User: Which surface of the target, a MalT-like TPR region domain-containing protein from Desulfomicrobium, does this minibinder cover?

Target: MVPLNPPRCSHPAIKAARQCKKAMELSNMRQHDRAEALLMNALGGLRRTPLPMVKAKILNSLALVYAQQQRNDRARRCLGISLRIVGKHIGHGNWLYERIADNLANLPS

Starting binder: MDFFLELLVALLMEGFNEKDEKKTEEMFDLLEEYYDNGGKDKKGRKIIEKMYKNKEFKIALKTVFEIMKNKK

The predicted pose of the binder on its target:
């Protein structure tokens, strides 16, 4: 039997958020390679449906995965891109921008 | 569709990182149900009422409104 109605819409932002949440769960279980792969997949999905604020959040999460692996140069690049996106779309005077800026500042040199 | 929902989701992702995993999944389920419903009828209102009982949702929504007001 074929459905008479189309399948439920899955909002791209919510889909990406679930991928990000799952990636952080994997990272917490020390499965960093799987976490990175899932986050990269989520970023790839956003190329066709641009969601800059969600992209910024995924980049922030990816930076954390890189930092947990001592890959601080990559973490720094991700946070820098994330800050640029957030600053462009909602400015610097909000707690989201400040949190990402703090993450960047706390990376080892 | 829109920047409002996108920003709300991004802020909810920040608010849930340190919280109960089941509560986070429940919120995403409710958000998806709300979006599938179109958000405007009596059923959508009941879903919003459930979400509004969550403290992190209230904070995220308030933040979205503040940011959207000051976007310019």

Model: It covers a mostly helical face, running from target H11, I14 and R18 across M53 and K57 to I90 and W95. All structures and effects here are computed predictions, so real binding may differ.

User: What does the binder mutant F3D/V9A/L12A/M68L do?

Model: Binder F3 rests on target M53 and I90, and V9 on target A13; L12 and M68 have no regular partners. The mutant is predicted to bind more weakly, with no reliable placement. Lost hydrophobic bulk is a plausible cause.

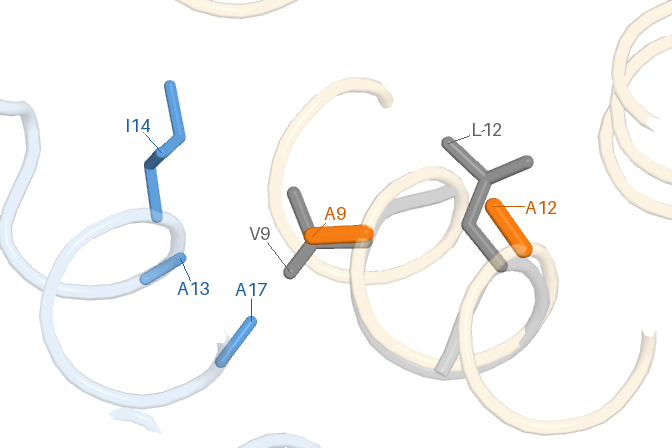
V9A/L12A near target A13, I14 and A17, with old side chains gray, new ones orange and target residues blue. Here and below, any dashes link polar atoms that lie close in one sampled model; a bond that most other predictions lack is treated as absent in the text.

User: And F28E/Y35L?

Model: F28 meets target A17 and has a backbone hydrogen bond with R18, while Y35 lies against target H11. The pair is computed to be unfavorable. Its pose is uncertain, but removing both rings may cost packing.

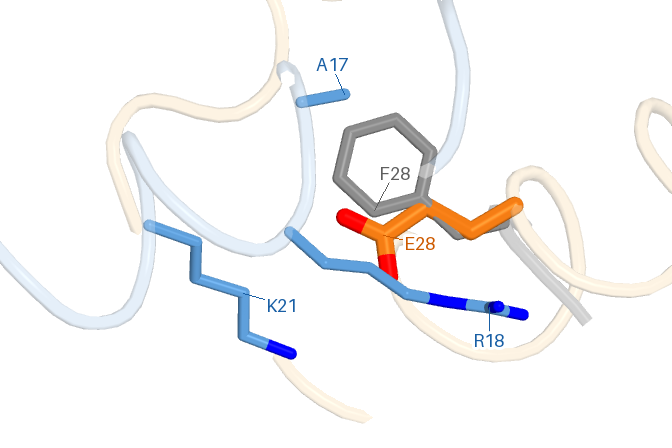
F28E beside target A17, R18 and K21.

User: What about E6M/T24W/F28E/L31I?

Model: E6 lies along target L51, P52 and M53, hydrogen-bonding to the M53 backbone. F28 and L31 touch target A17 and I14, respectively; T24 has no stable contact. Predicted binding is far weaker, without a dependable pose. Methionine cannot make that side-chain hydrogen bond, which may contribute.

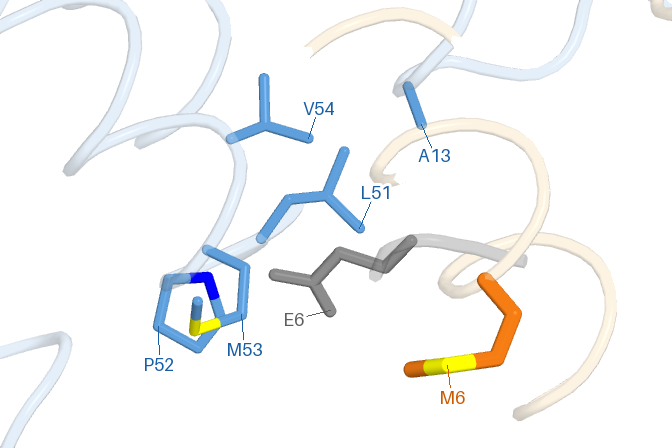
E6M overlaid on the earlier pose, near target L51, P52 and M53.

User: How does T24Y/F28Y fare?

Model: T24 lacks a partner, and F28 sits by target A17 and R18. Predicted binding is essentially unchanged. Both tyrosines reach target K21, and Y28 hydrogen-bonds to the target's A17 backbone, but the added contacts bring no evident benefit. The starting design remains the parent sequence.

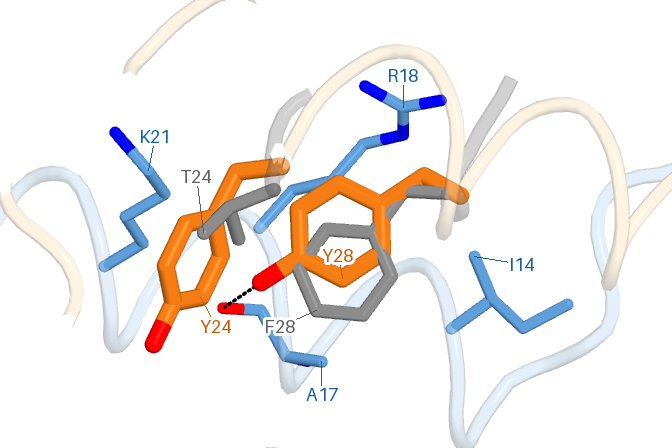
T24Y/F28Y with target A17, R18 and K21.

User: And L5F/E6Q?

Model: L5 touches target H11, and E6 holds the target's L51 to M53 stretch. This mutant is predicted to bind more tightly and becomes the parent sequence. F5 spans target H11 and I14, while Q6 keeps the glutamate's contacts without its charge. Either broader packing or an easier-to-bury amide could explain the gain.

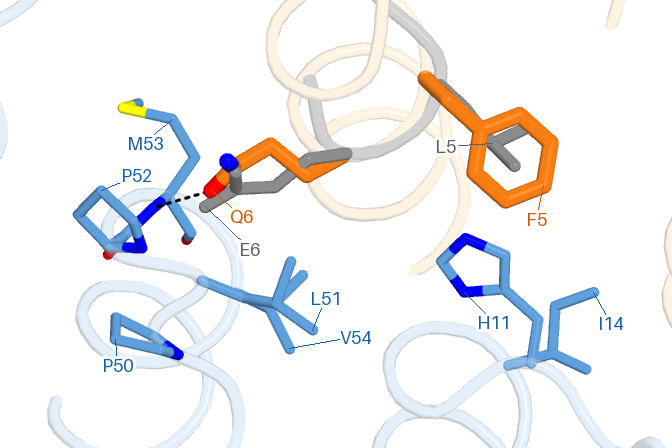
L5F/E6Q among target H11, I14, L51, P52 and M53.

User: What happens with F5Y/L11I?

Model: F5 covers target H11 and I14; L11 leans on target W95. The computed effect is about neutral, so neither swap is kept. Y5 retains only target H11 and I11 still meets W95, suggesting some tolerance for similar side chains.

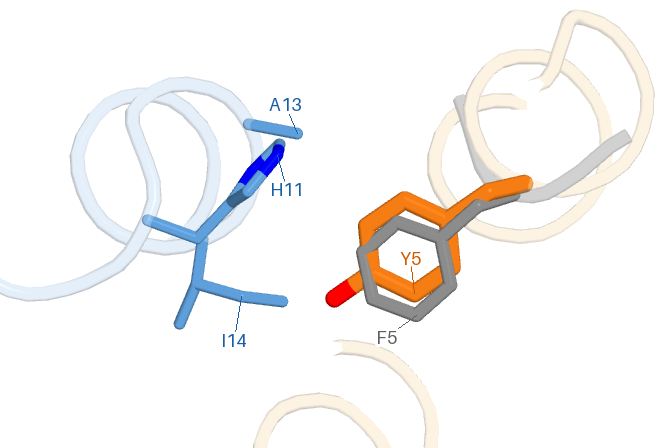
F5Y beside target H11, A13 and I14.

User: And M13W/N17Q?

Model: M13 nestles against target A17, C20 and K57, while N17 grazes target M24 and K57. These swaps are computed to be unfavorable. W13 keeps the same partners, but binder A10 and E14 lose packing against target M53 and K57, respectively. The bulky indole may disturb its neighbors.

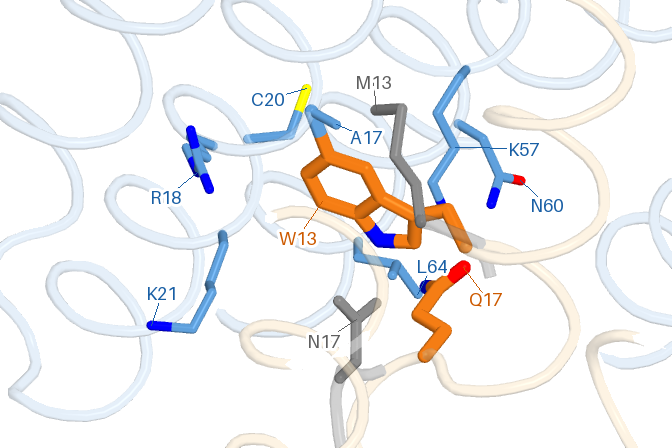
M13W/N17Q near target A17, C20 and K57.

User: What does F5D/E32W do?

Model: F5 lies over target H11 and I14. E32 touches target I14, hydrogen-bonds to S10 and forms a salt bridge with R18. Much weaker binding is predicted, and no trustworthy pose emerges. Putting charge against a hydrophobic patch while removing a polar anchor probably mismatches both sites.

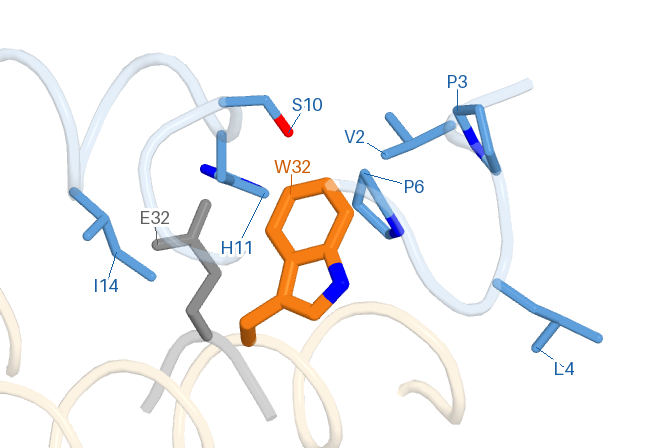
E32W near target S10, H11 and I14.

User: How about F3Y/D36G?

Model: F3 contacts target M53, H89 and I90; D36 has no lasting contact in this parent sequence. The mutant is predicted to bind more weakly. Y3 hydrogen-bonds to the target's H89 backbone but leaves M53 and I90. That may be a poor trade, and glycine may also loosen the binder's second helix.

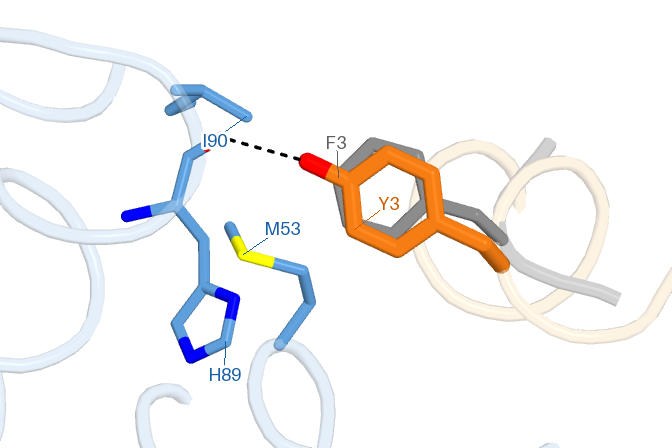
F3Y with target M53, H89 and I90.

User: And E21L/E32K?

Model: Binder E21 sits near the like-charged target E25, and E32 engages target S10, I14 and R18. The combination is computed to be unfavorable. L21 only brushes target K21, and K32 keeps just target I14. Losing the hydrogen bond and salt bridge likely outweighs any relief from repulsion.

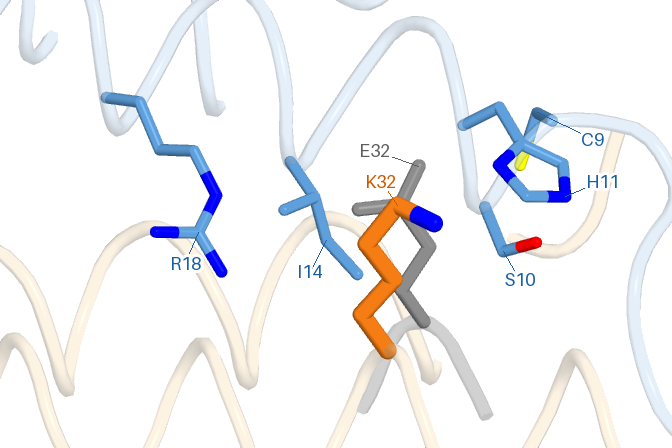
E32K beside target S10, I14 and R18.

User: What about M13Y/E14Q?

Model: M13 meets target A17, C20 and K57; E14 rests on target W95 and pairs with the charges of K57 and R99. Binding is predicted to weaken. Y13 retains only target K57, and Q14 scarcely reaches R99. The missing salt bridges and reduced packing could both matter.

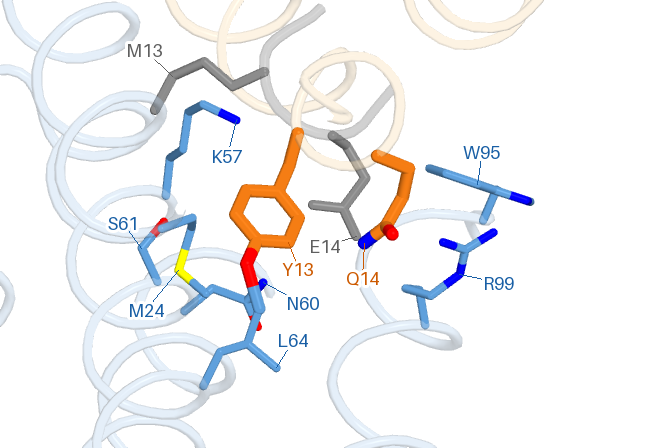
M13Y/E14Q among target K57, W95 and R99.

User: And L7V/F16S?

Model: L7 presses on target M53, and F16 skims target K21. This pair is computed to be unfavorable. V7 only grazes target M53 and I90, and S16 has no regular partner. The smaller side chains may underfill the interface or support the binder's helix less well.

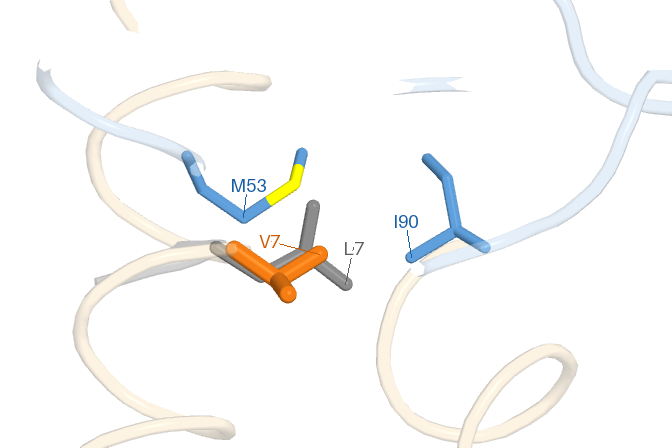
L7V near target M53 and I90.

User: How does F5L/E21F fare?

Model: F5 spans target H11 and I14, and binder E21 lies near target E25. The prediction is weaker binding. F21 settles against target K21 and E25, but L5 makes no stable contact, hinting that the ring at position 5 is worth more than the new packing.

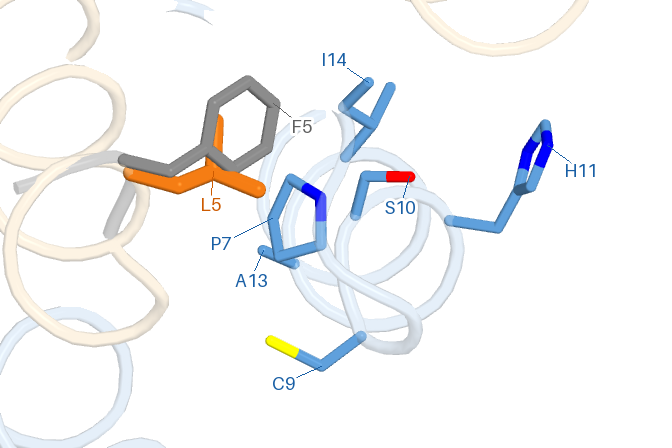
F5L beside target H11, A13 and I14.

User: What does F3L/E25D/F28V/E32P do?

Model: F3 covers target M53, H89 and I90. Binder E25, F28 and E32 all engage target R18, the latter two also meeting I14. The mutant is computed to be strongly unfavorable. The binder shifts: L3 loses target H89, D25 pairs with target K21, and none of the new residues holds R18. Proline may distort the second helix, though its effect isn't isolated.

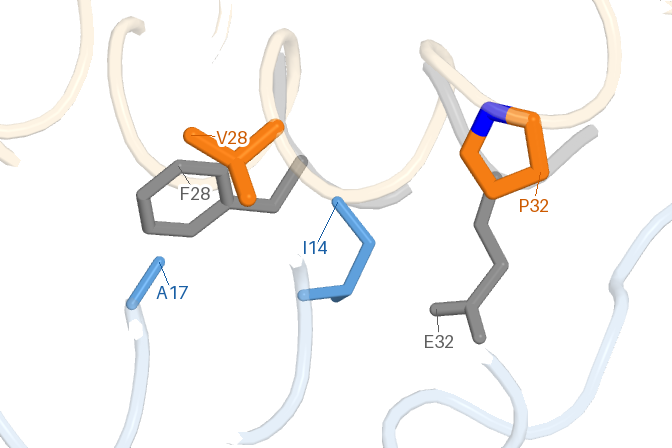
F28V/E32P near target I14 and A17, with the old binder overlaid on the new pose.

User: And N17Y/T24S?

Model: N17 lightly touches target M24 and K57, and T24 now rests on target K21. Predicted binding stays about level, and the parent sequence stands. Y17 finds no consistent partner while S24 keeps target K21, so these positions seem permissive.

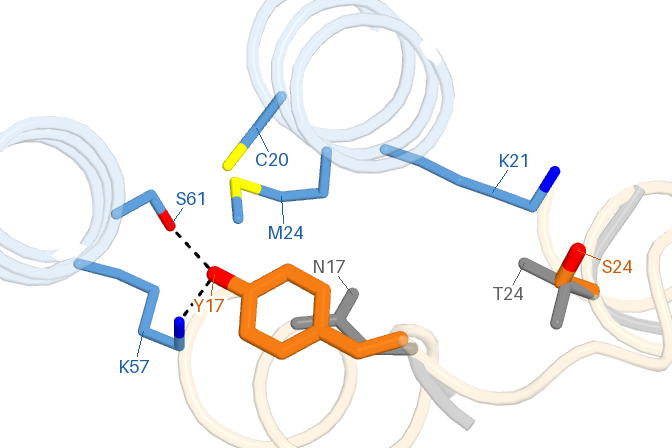
N17Y/T24S with target K21, M24 and K57.

User: What about F3N/F5I/A10V/D29N?

Model: F3 and F5 cover the target patches around I90 and H11, A10 touches target M53, and D29 pairs with target R18. The mutant is predicted to bind more weakly. V10 adds target K57 and L96, but N3 disengages, I5 loses target I14, and N29 offers a hydrogen bond in place of the salt bridge. Losing both rings plausibly dominates.

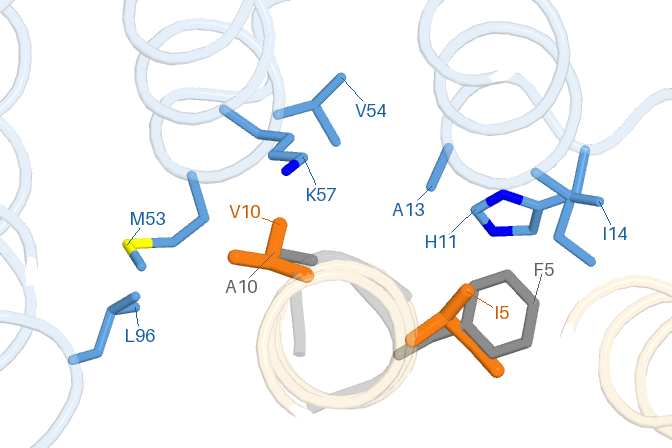
F5I/A10V among target H11, I14, M53, K57 and L96.

User: And D36K/A60Q?

Model: Neither old residue consistently touches the target. The pair is computed to be favorable and joins the parent sequence. Neither new residue has a steady partner here either; binder F28 gains target K21, while D29 and E32 lose their salt bridges to target R18. These contacts don't explain the improvement.

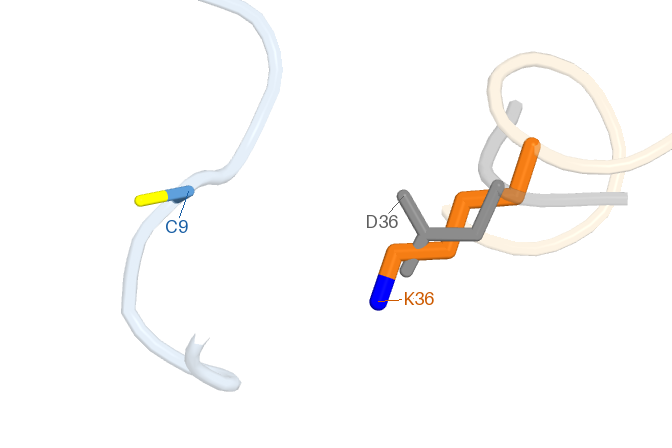
D36K near target C9.

User: What happens with M1D/F28L/E32D/E49K?

Model: F28 lies against target I14, A17, R18 and K21, and E32 against target S10 and I14; M1 and E49 lack regular contacts. Tighter binding is predicted, and all four swaps enter the parent sequence. L28 keeps target A17 and R18. D32 preserves the hydrogen bond to target S10 and regains the R18 salt bridge. The shorter acid may fit better, but no swap can be credited alone.

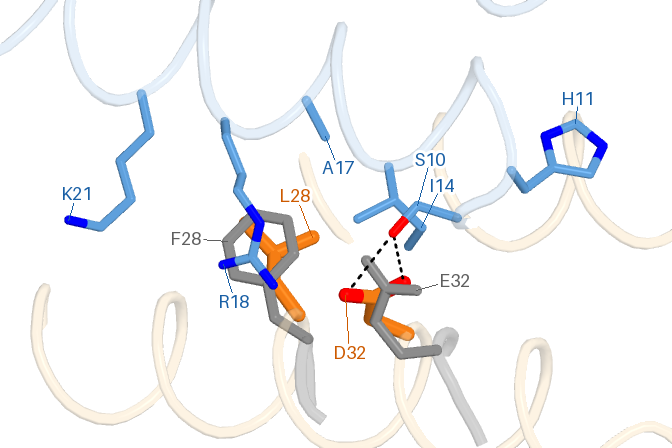
F28L/E32D with target S10, I14, A17 and R18.

User: And F3L/E14S?

Model: F3 sits on target M53, H89 and I90. E14 forms a salt bridge with target K57, hydrogen-bonds with N60 and R99, and touches W95 and L96. This mutant is predicted to bind far more weakly. L3 loses target H89, while S14 manages only a hydrogen bond to target K57 and contact with W95. Short, neutral serine probably cannot sustain that network, though F3L may share the blame.

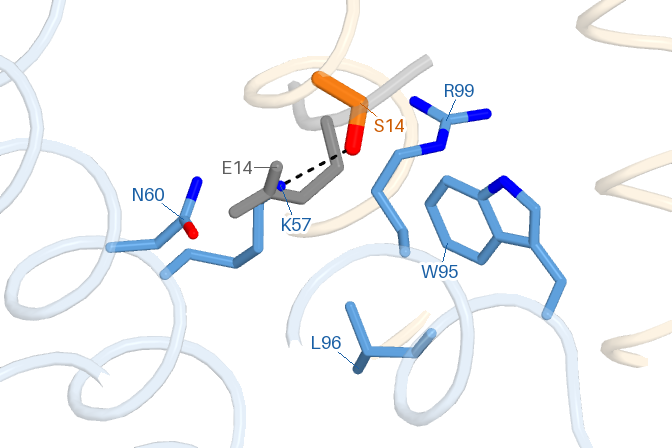
E14S among target K57, N60, W95, L96 and R99.

User: Which design comes out best overall?

Model: The one carrying M1D/L5F/E6Q/F28L/E32D/D36K/E49K/A60Q. It is predicted to bind far more tightly than the start, with a confidently modelled interface.

Final binder: DDFFFQLLVALLMEGFNEKDEKKTEEMLDLLDEYYKNGGKDKKGRKIIKKMYKNKEFKIQLKTVFEIMKNKK

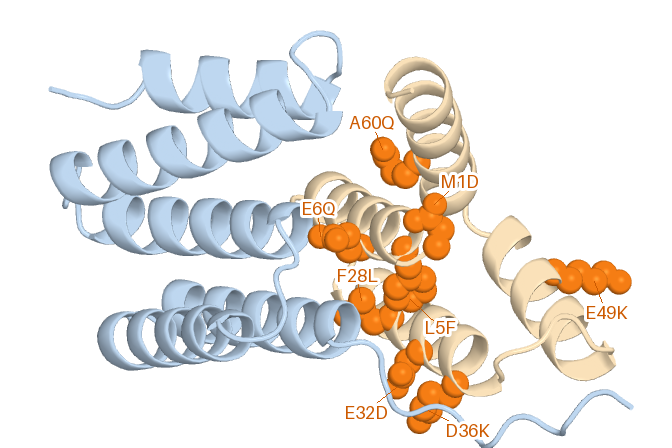
The final complex, with the target pale blue, the binder pale orange and side chains that differ from the start as orange spheres.

User: So what does this target want from a binder?

Model: On the binder's first helix, the predictions favor F3 against target M53, H89 and I90, an aromatic residue at position 5 by target H11, and medium-sized hydrophobic residues at 7 and 13. Q6 supplies a hydrogen bond to the target's M53 backbone, and E14 supplies a long acidic side chain near target K57, N60 and R99.

On the second helix, they favor leucine or an aromatic residue at 28 over target A17, and acids around target R18, including D32, which also reaches target S10. In the final model, binder K36 lies along target R8 to S10 and Q60 hydrogen-bonds to target W95, although neither contact is steady when those swaps first appear.

The predictions disfavor mutants that put charge at 3, 5 or 28, enlarge 13, remove the acid at 14 or 32, or bring proline or glycine into the second helix. Since every mutant combines swaps, each preference remains an inference.